# Mutating a nanobody against a Uri superfamily endonuclease

The target is a Uri superfamily endonuclease from Euryarchaeota.

Target sequence: MKGIYCLVFQNQAATLGVGTLGEVAFREGWHLYVGSAQGPGGLRARVGRHLRLAAVRDRRPRWHVDRLLLSDAFTLMGVVCGVTDEDLECRLATAISGDSVEGFGCSDCTCVSHLFYRPDEPFTEITDAFTSIRLDPQIRKSNMGGCHLNV

Starting nanobody, numbered sequentially rather than by an antibody scheme: QVQLVESGGGLVQAGGSLRLSCAASGSIFSIGATGWYRQAPGKQRELVAAIISGGSTDYADSVKGRFTISRGNAKNTVYLQMNSLSVEDTAVYYCAAGREGYETPDHDEDFYDYWGQGTQVTVSS

Co-folded model of the target and the binder:
Amino acid sequence: MKGIYCLVFQNQAATLGVGTLGEVAFREGWHLYVGSAQGPGGLRARVGRHLRLAAVRDRRPRWHVDRLLLSDAFTLMGVVCGVTDEDLECRLATAISGDSVEGFGCSDCTCVSHLFYRPDEPFTEITDAFTSIRLDPQIRKSNMGGCHLNV
Amino acid sequence: QVQLVESGGGLVQAGGSLRLSCAASGSIFSIGATGWYRQAPGKQRELVAAIISGGSTDYADSVKGRFTISRGNAKNTVYLQMNSLSVEDTAVYYCAAGREGYETPDHDEDFYDYWGQGTQVTVSS
Repeated sequence: MKGIYCLVFQNQAATLGVGTLGEVAFREGWHLYVGSAQGPGGLRARVGRHLRLAAVRDRRPRWHVDRLLLSDAFTLMGVVCGVTDEDLECRLATAISGDSVEGFGCSDCTCVSHLFYRPDEPFTEITDAFTSIRLDPQIRKSNMGGCHLNV
Repeated sequence: QVQLVESGGGLVQAGGSLRLSCAASGSIFSIGATGWYRQAPGKQRELVAAIISGGSTDYADSVKGRFTISRGNAKNTVYLQMNSLSVEDTAVYYCAAGREGYETPDHDEDFYDYWGQGTQVTVSS
């Protein structure tokens, strides 16, 4: 199933090198990352790839978010998924908005950021954002495992 | 919705050259990554070449030194120059693109959100 998703991290303060962004300082708290899974494998393949990388750490970073997935300072606390064929990644990021890591996850200037900071656990805010753009959010809170998707 | 359109395919003699183009229609492209994939009859689709917005490239071992991926001056165009073609290069070639912030090119086709319909390349002996 194609869709969009949000990875939810809890983290300690850290400074990480992030591709062309250089050294990026992360405050202690929570970070949430907005992504898209419109490729052939859909949400299952994309989210599953992120979960495997965080757990197994068997590949070098390919994406900005891989720096978080591979860092001991960040713990992947859960994933929120929404099934859609529409290109809604930037709309979800706009619906979340607020305190963000500028340029993270973006390859152009049309979106300000796909990574946001929160001092407190953000799952309810994320599900509200999905609902606000007419999606039915599916949540999984766990150290391991994939997004549970109903068709 | 973003659409990718391939062109430049066709019939070519072994040892010859072709240049494939991929153009985006719609509002997007500062593309984070663009890849060319191919699928020969009865085989799995495989990455041929990839380029990210920073200019870093990657190639399948089978095409290194013969194929070159590049960006055009128009920000919405990517090319695949194919030289020294052989019968083993016969396939449907697909353009694929992703928006994520990439550090290096990637081979996993699930990283690419947008796909073209493909263009046939046929190399005769």

All structures and outcomes here are computed predictions, untested by experiment.

## Trial 1: Asp113→Leu

Asp113, in the binder's CDR3, forms a salt bridge with target Arg46 and hydrogen-bonds to the backbone of target Gln38. For binding, leucine is predicted to make the design inferior to the running best, here the starting nanobody. No reliable pose emerges, but leucine's side chain could make neither polar contact.

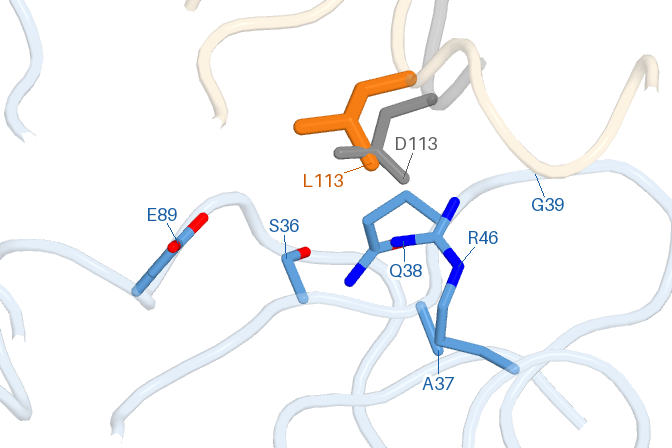
Asp113→Leu near target Gln38 and Arg46, with the old side chain gray, the new one orange and target residues blue. Dashes in these pictures mark polar contacts in a single prediction; only those that persist from model to model count as bonds in the text.

## Trial 2: Phe111→Met

Phe111 in CDR3 rests against target Arg49, Arg62 and Trp63. The predicted effect on binding is strongly positive, and the mutation is kept. Methionine retains target Arg49 and Trp63 and exchanges Arg62 for Arg46; a flexible chain may fit among these bulky residues better than a rigid ring.

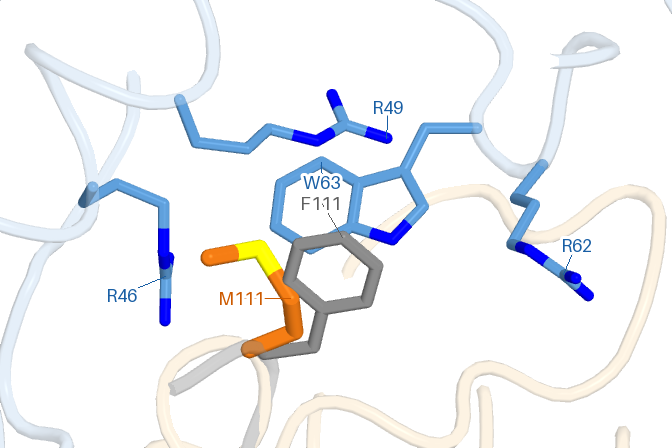
Phe111→Met among target Arg46, Arg49, Arg62 and Trp63.

## Trial 3: Thr104→Glu

Thr104 in CDR3 pairs backbone to backbone with target Arg62. Glutamate gives a better predicted binder and is carried forward. The pairing survives, and new salt bridges to target Arg60 and Arg62 probably explain the gain on this basic loop.

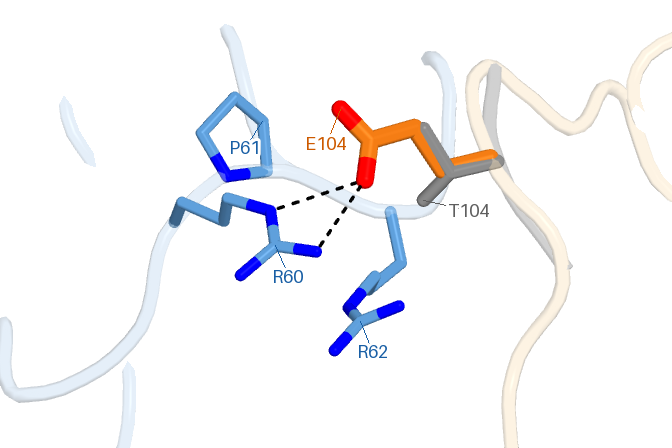
Thr104→Glu beside target Arg60, Pro61 and Arg62.

## Trial 4: Tyr102→Asp

Tyr102 in CDR3 leans on target Trp63. Against the running best, the mutant is computed to be far worse. Aspartate hydrogen-bonds to target Thr20 and His64 but leaves Trp63, while binder Gly101 loses its backbone bond to target His64. The new bonds apparently cannot repay those losses.

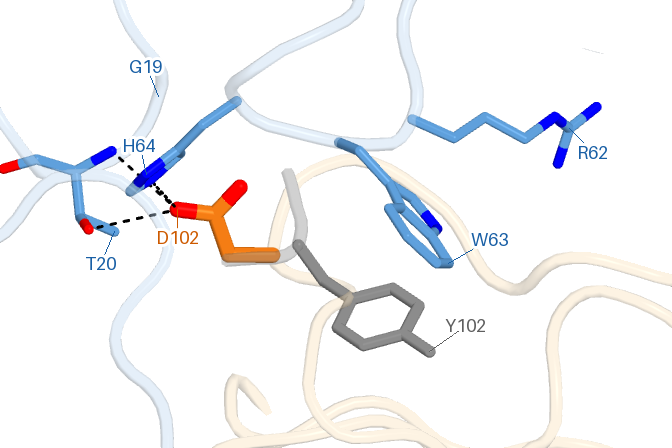
Tyr102→Asp with target Thr20, Trp63 and His64.

## Trial 5: Asp113→Gln

Binder Asp113 now hydrogen-bonds to target Ser36 and Gln38 and pairs with Arg46, although the target's acidic Glu89 lies close. In terms of predicted binding, glutamine leaves the design inferior to the running best. It only packs against target Gln38, suggesting that the lost polar bonds outweigh any relief from repulsion.

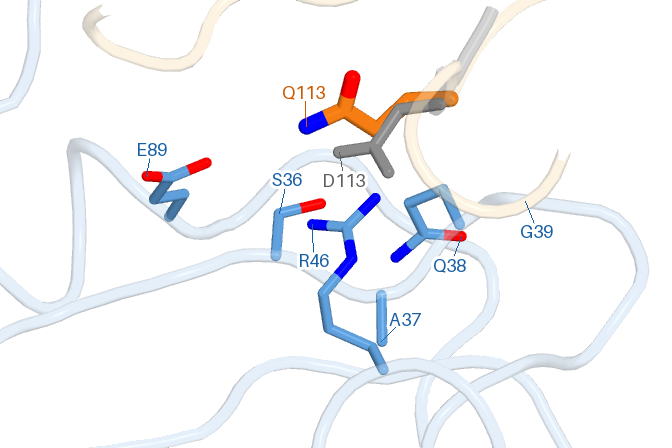
Asp113→Gln near target Ser36, Gln38, Arg46 and Glu89.

## Trial 6: Glu103→Leu

Glu103 in CDR3 makes a salt bridge with target Arg67 and hydrogen bonds to the target backbone at Gly19 and Arg62. The modelled effect on binding is about neutral, so glutamate stays. Leucine keeps the Arg62 bond and lies along target Pro61 through His64 and Arg67, seemingly an even trade of polar contacts for packing.

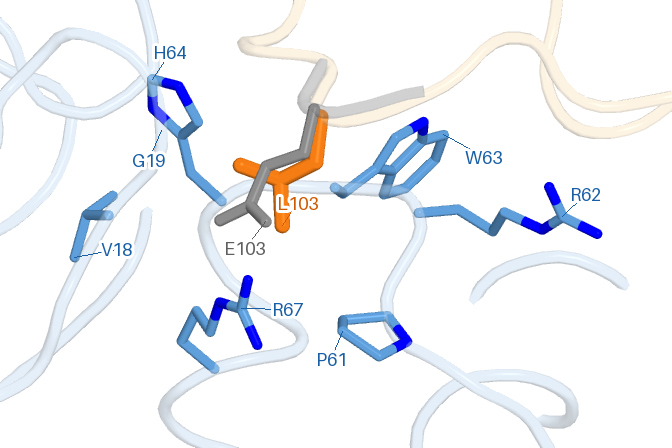
Glu103→Leu with target Gly19, Pro61 through His64, and Arg67.

## Trial 7: Gly101→Thr

Gly101 in CDR3 bonds through its backbone to the backbones of target His64 and Gly105. Threonine yields a worse predicted binder. It packs against both and hydrogen-bonds to target Cys106, but the Gly105 backbone pairing disappears, probably because a side chain hinders so close an approach.

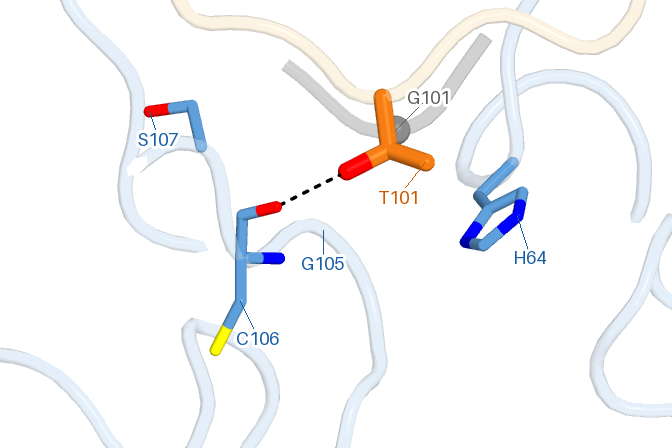
Gly101→Thr beside target His64, Gly105 and Cys106.

## Trial 8: Glu100→Phe

Glu100 in CDR3 hydrogen-bonds to target Tyr33, touches Trp63 and sits near the like-charged Glu89. Compared with the running best, the prediction is worse. The ring finds target Glu89, Cys90, Gly105, Cys106 and His114 instead, packing that apparently cannot replace the Tyr33 bond and Trp63 contact.

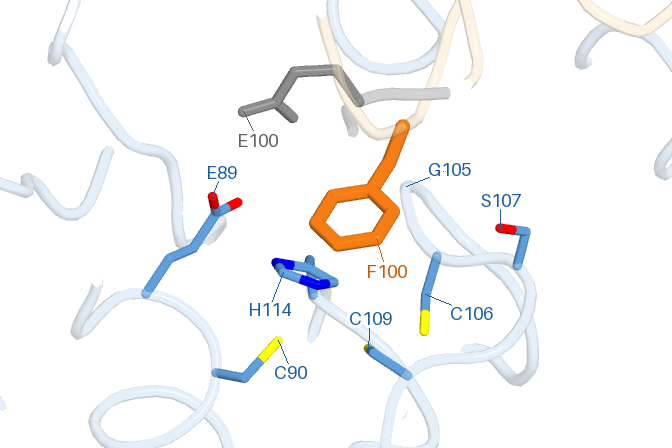
Glu100→Phe among target Glu89, Cys90, Cys106 and His114.

## Trial 9: Ser53→Lys + Gly101→Ala + Met111→Phe

Ser53 in CDR2 grazes target Ser107, binder Gly101 pairs with target His64 and Gly105, and binder Met111 contacts target Arg49 and Trp63. Together, the mutations are expected to make binding far inferior to that of the running best.

Lysine bonds to the target's Ser107 backbone, alanine loses the Gly105 pairing, and phenylalanine meets target Arg62 and Trp63. Earlier trials cast suspicion on the latter two mutations, though none is isolated here.

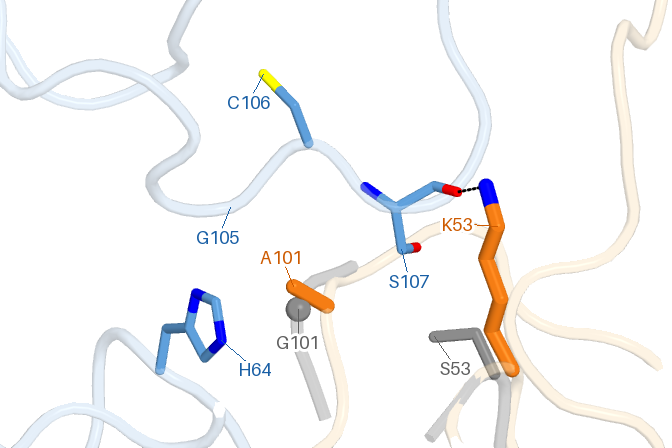
Gly101→Ala and Ser53→Lys with target His64, Gly105 and Ser107.

## Trial 10: Asp110→Glu

Asp110 in CDR3 hydrogen-bonds to the target's Gly41 backbone, touches Ala45 and bonds to Arg46 through its own backbone. The computed effect on binding is negative. Glutamate holds no stable contact, and binder Glu104 loses its bonds to target Arg62. The extra methylene may unsettle the loop.

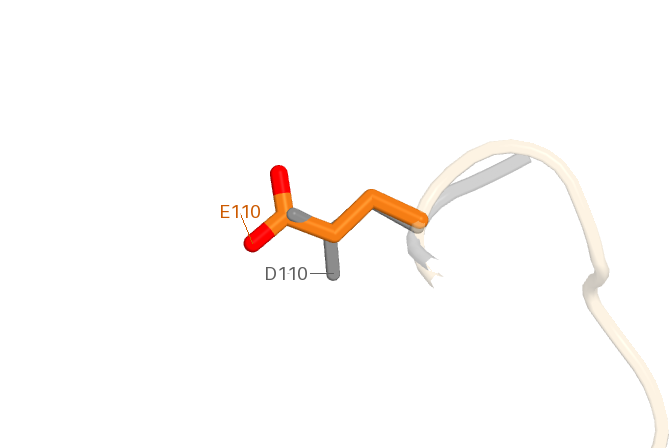
Asp110→Glu, with the old binder overlaid on the new pose and no target residue near enough to draw.

## Trial 11: Gly54→Ser + Arg99→Tyr + Glu103→Leu

Gly54 in CDR2 has no lasting contact, Arg99 in CDR3 forms salt bridges with target Asp87 and Glu89, and binder Glu103 still pairs with target Arg67. The combination is a better predicted binder and becomes the running best.

Serine just brushes target Thr20, and tyrosine target Gly105, while leucine packs across target Val18, Pro61 through His64, and Arg67. In CDR1, Phe29 gains contact with target Cys90 and Ser30 bonds to target Ser107. This trial alone cannot divide the credit.

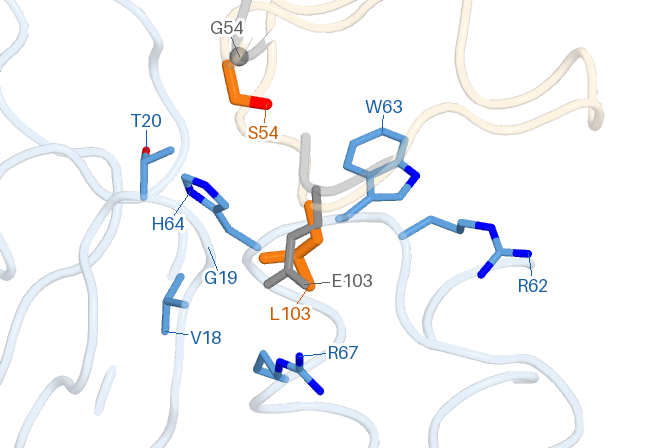
Glu103→Leu and Gly54→Ser with target Val18, Thr20, Trp63 and Arg67.

## Trial 12: Tyr99→Arg

This reverts only binder Tyr99, which skims target Gly105. Set against the running best, it is predicted to be worse. Arginine recovers both salt bridges, yet binder Phe29 leaves target Cys90 and binder Met111 leaves target Arg62. Tyrosine therefore seems to help indirectly, perhaps through how the loops settle.

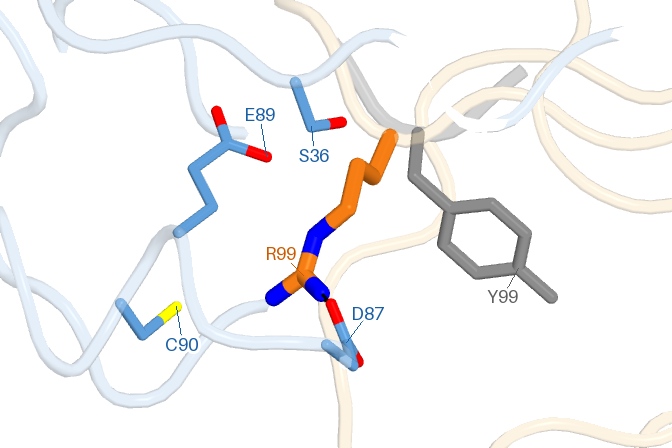
Tyr99→Arg near target Asp87, Glu89 and Cys90.

## Trial 13: Phe29→Tyr

Phe29 in CDR1 lies against target Cys90 and Cys109. For predicted binding, tyrosine is on par with the running best, and it is not kept. It contacts target Cys90 and Thr110, so either ring appears to serve.

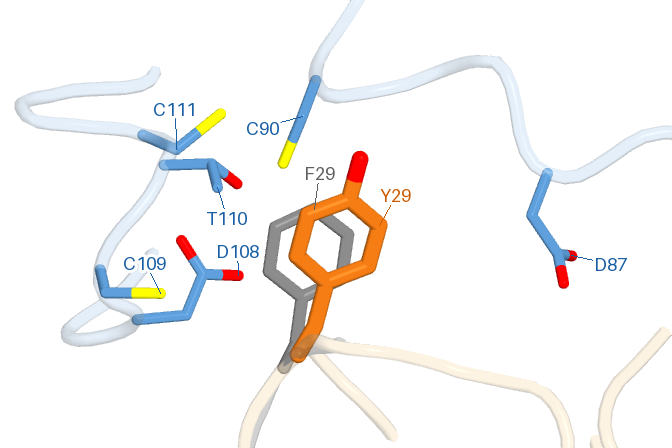
Phe29→Tyr beside target Cys90, Cys109 and Thr110.

## Trial 14: Tyr102→Asn + Met111→Trp + Asp113→Tyr

In CDR3, Tyr102 contacts target Trp63, Met111 touches target Arg62, and Asp113 holds target Gln38, Gly39 and Arg46. The predicted effect on binding is strongly negative.

Asparagine makes only glancing contacts, tryptophan meets target Trp63, and tyrosine hydrogen-bonds to target Ser36 and Arg46 without a salt bridge. Losing the ring at 102 and the charge at 113 plausibly hurts, but the effects cannot be separated.

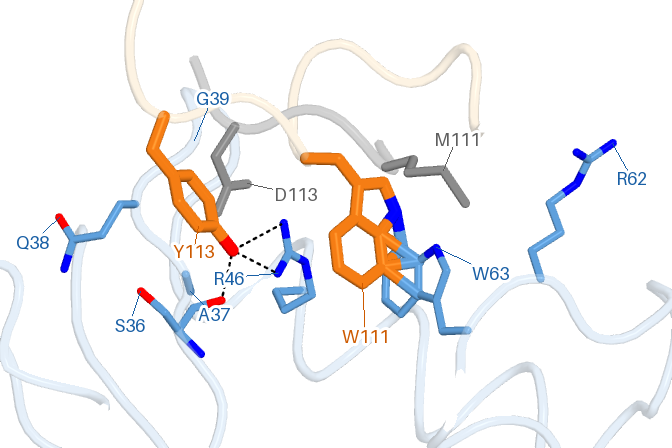
Asp113→Tyr and Met111→Trp with target Ser36, Gln38, Arg46 and Trp63.

## Trial 15: Tyr102→Arg

Binder Tyr102, resting on target Trp63, now changes alone. The result is a worse predicted binder. Arginine still reaches Trp63, but CDR1 loses contacts with target Cys90 and Ser107, and binder Asp108 loses its salt bridge to target Arg59. With aspartate also unfavorable, the position may prefer a neutral aromatic.

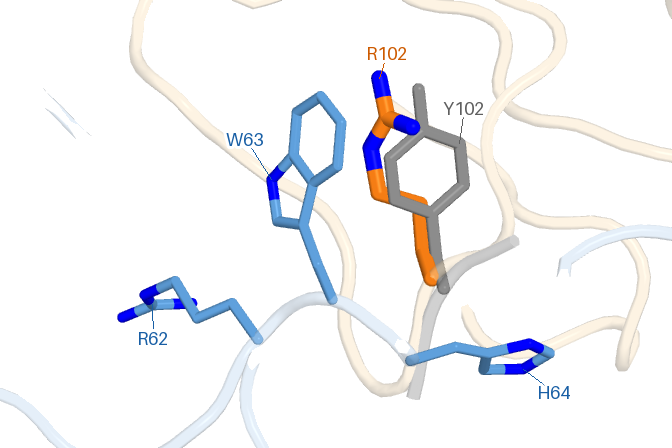
Tyr102→Arg with target Arg62, Trp63 and His64.

## Trial 16: Gly101→Thr

Binder Gly101 still pairs with target His64 and Gly105 when this mutation recurs. Relative to the current running best, it is computed to be far worse. Threonine adds side-chain hydrogen bonds to target Gly105 and Ser107 but again breaks the Gly105 backbone pairing, and binder Asp113 releases target Gln38. Crowding remains the likely cause.

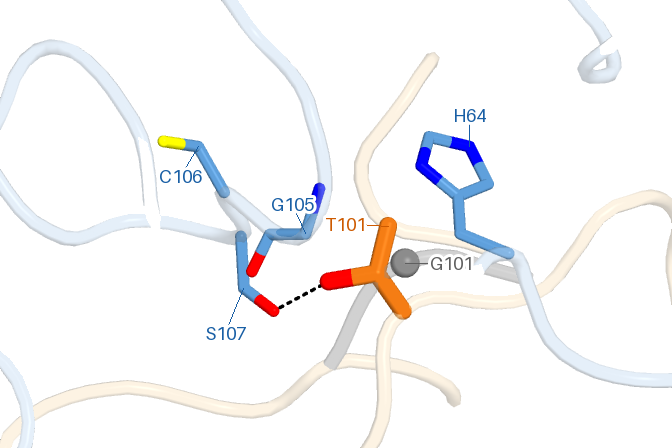
Gly101→Thr near target His64, Gly105 and Ser107.

## Trial 17: Leu103→Asp

Binder Leu103 covers target Val18, Pro61 through His64, and Arg67. In modelled binding, aspartate makes the design far inferior to the running best. It bonds to target Gly19 and Arg67 much as glutamate did, but loses the packing. Since glutamate matched leucine earlier, the shorter chain is a likelier culprit than the charge.

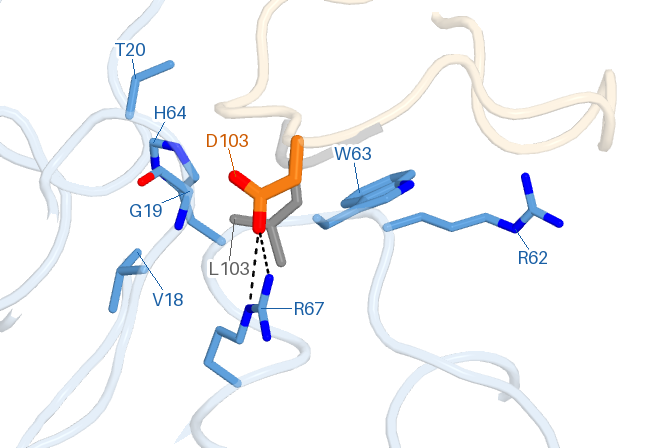
Leu103→Asp with target Val18, Gly19, Arg62 and Arg67.

## Trial 18: Ile31→Asn + Ser53→Leu + Leu103→Phe

Ile31 in CDR1 and Ser53 in CDR2 lightly touch target Ser107, while binder Leu103 spans the target's Val18 and Arg67 patch. The trio gives a much worse predicted binder.

Asparagine contacts target Asp108, the new leucine finds no steady partner, and phenylalanine keeps its predecessor's contacts and adds target Gly19. These contacts do not explain the drop, though binder Phe29, Ser30 and Met111 each lose an interaction.

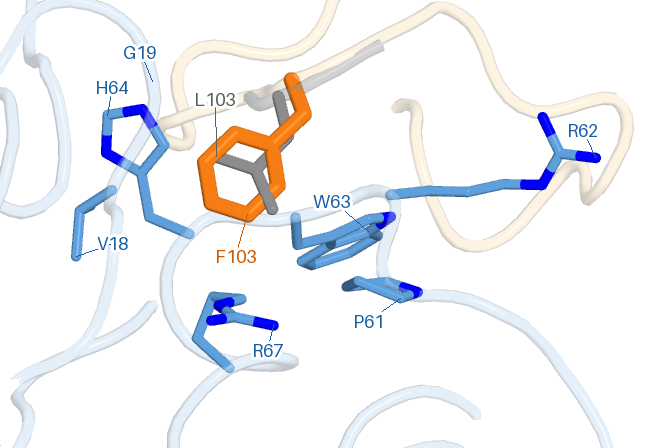
Leu103→Phe among target Val18, Gly19, Trp63 and Arg67.

## The best design and what the target wants

The best design comes from trial 11 and carries Gly54→Ser + Arg99→Tyr + Glu103→Leu + Thr104→Glu + Phe111→Met. It is predicted to bind far better than the start, with a confidently modelled interface.

Final sequence: QVQLVESGGGLVQAGGSLRLSCAASGSIFSIGATGWYRQAPGKQRELVAAIISSGSTDYADSVKGRFTISRGNAKNTVYLQMNSLSVEDTAVYYCAAGYEGYLEPDHDEDMYDYWGQGTQVTVSS

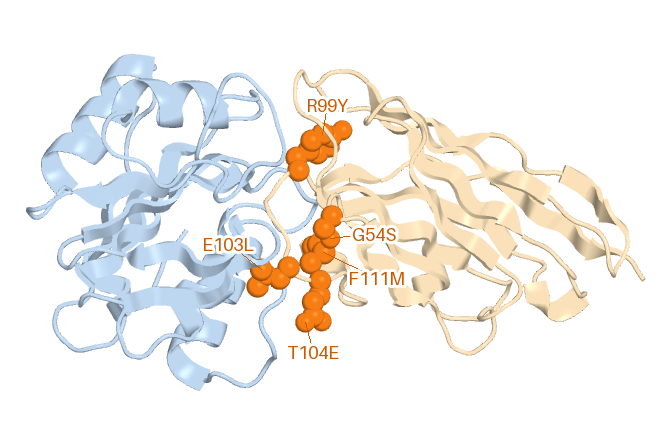
The final complex, with the target pale blue, the binder pale orange and side chains that differ from the start as orange spheres.

The predictions favor an interface carried by CDR3, with acids facing the target's arginines: binder Glu104, Asp106 and Asp108 at target Arg59, Arg60 and Arg62, and binder Asp113 at target Arg46. They also favor keeping binder Glu100 and the short Asp110.

Between these acids, the binder does best with glycine at 101 for backbone pairing, tyrosine at 102 against target Trp63, a chain long enough to pack at 103, and flexible methionine at 111. Tyrosine is preferred to arginine at 99, and either phenylalanine or tyrosine suits 29.

The predictions disfavor a side chain at binder position 101, a charge at 102, aspartate at 103 and removal of the acid at 113. Extra hydrogen bonds or salt bridges tend not to pay when they displace established packing or backbone pairing.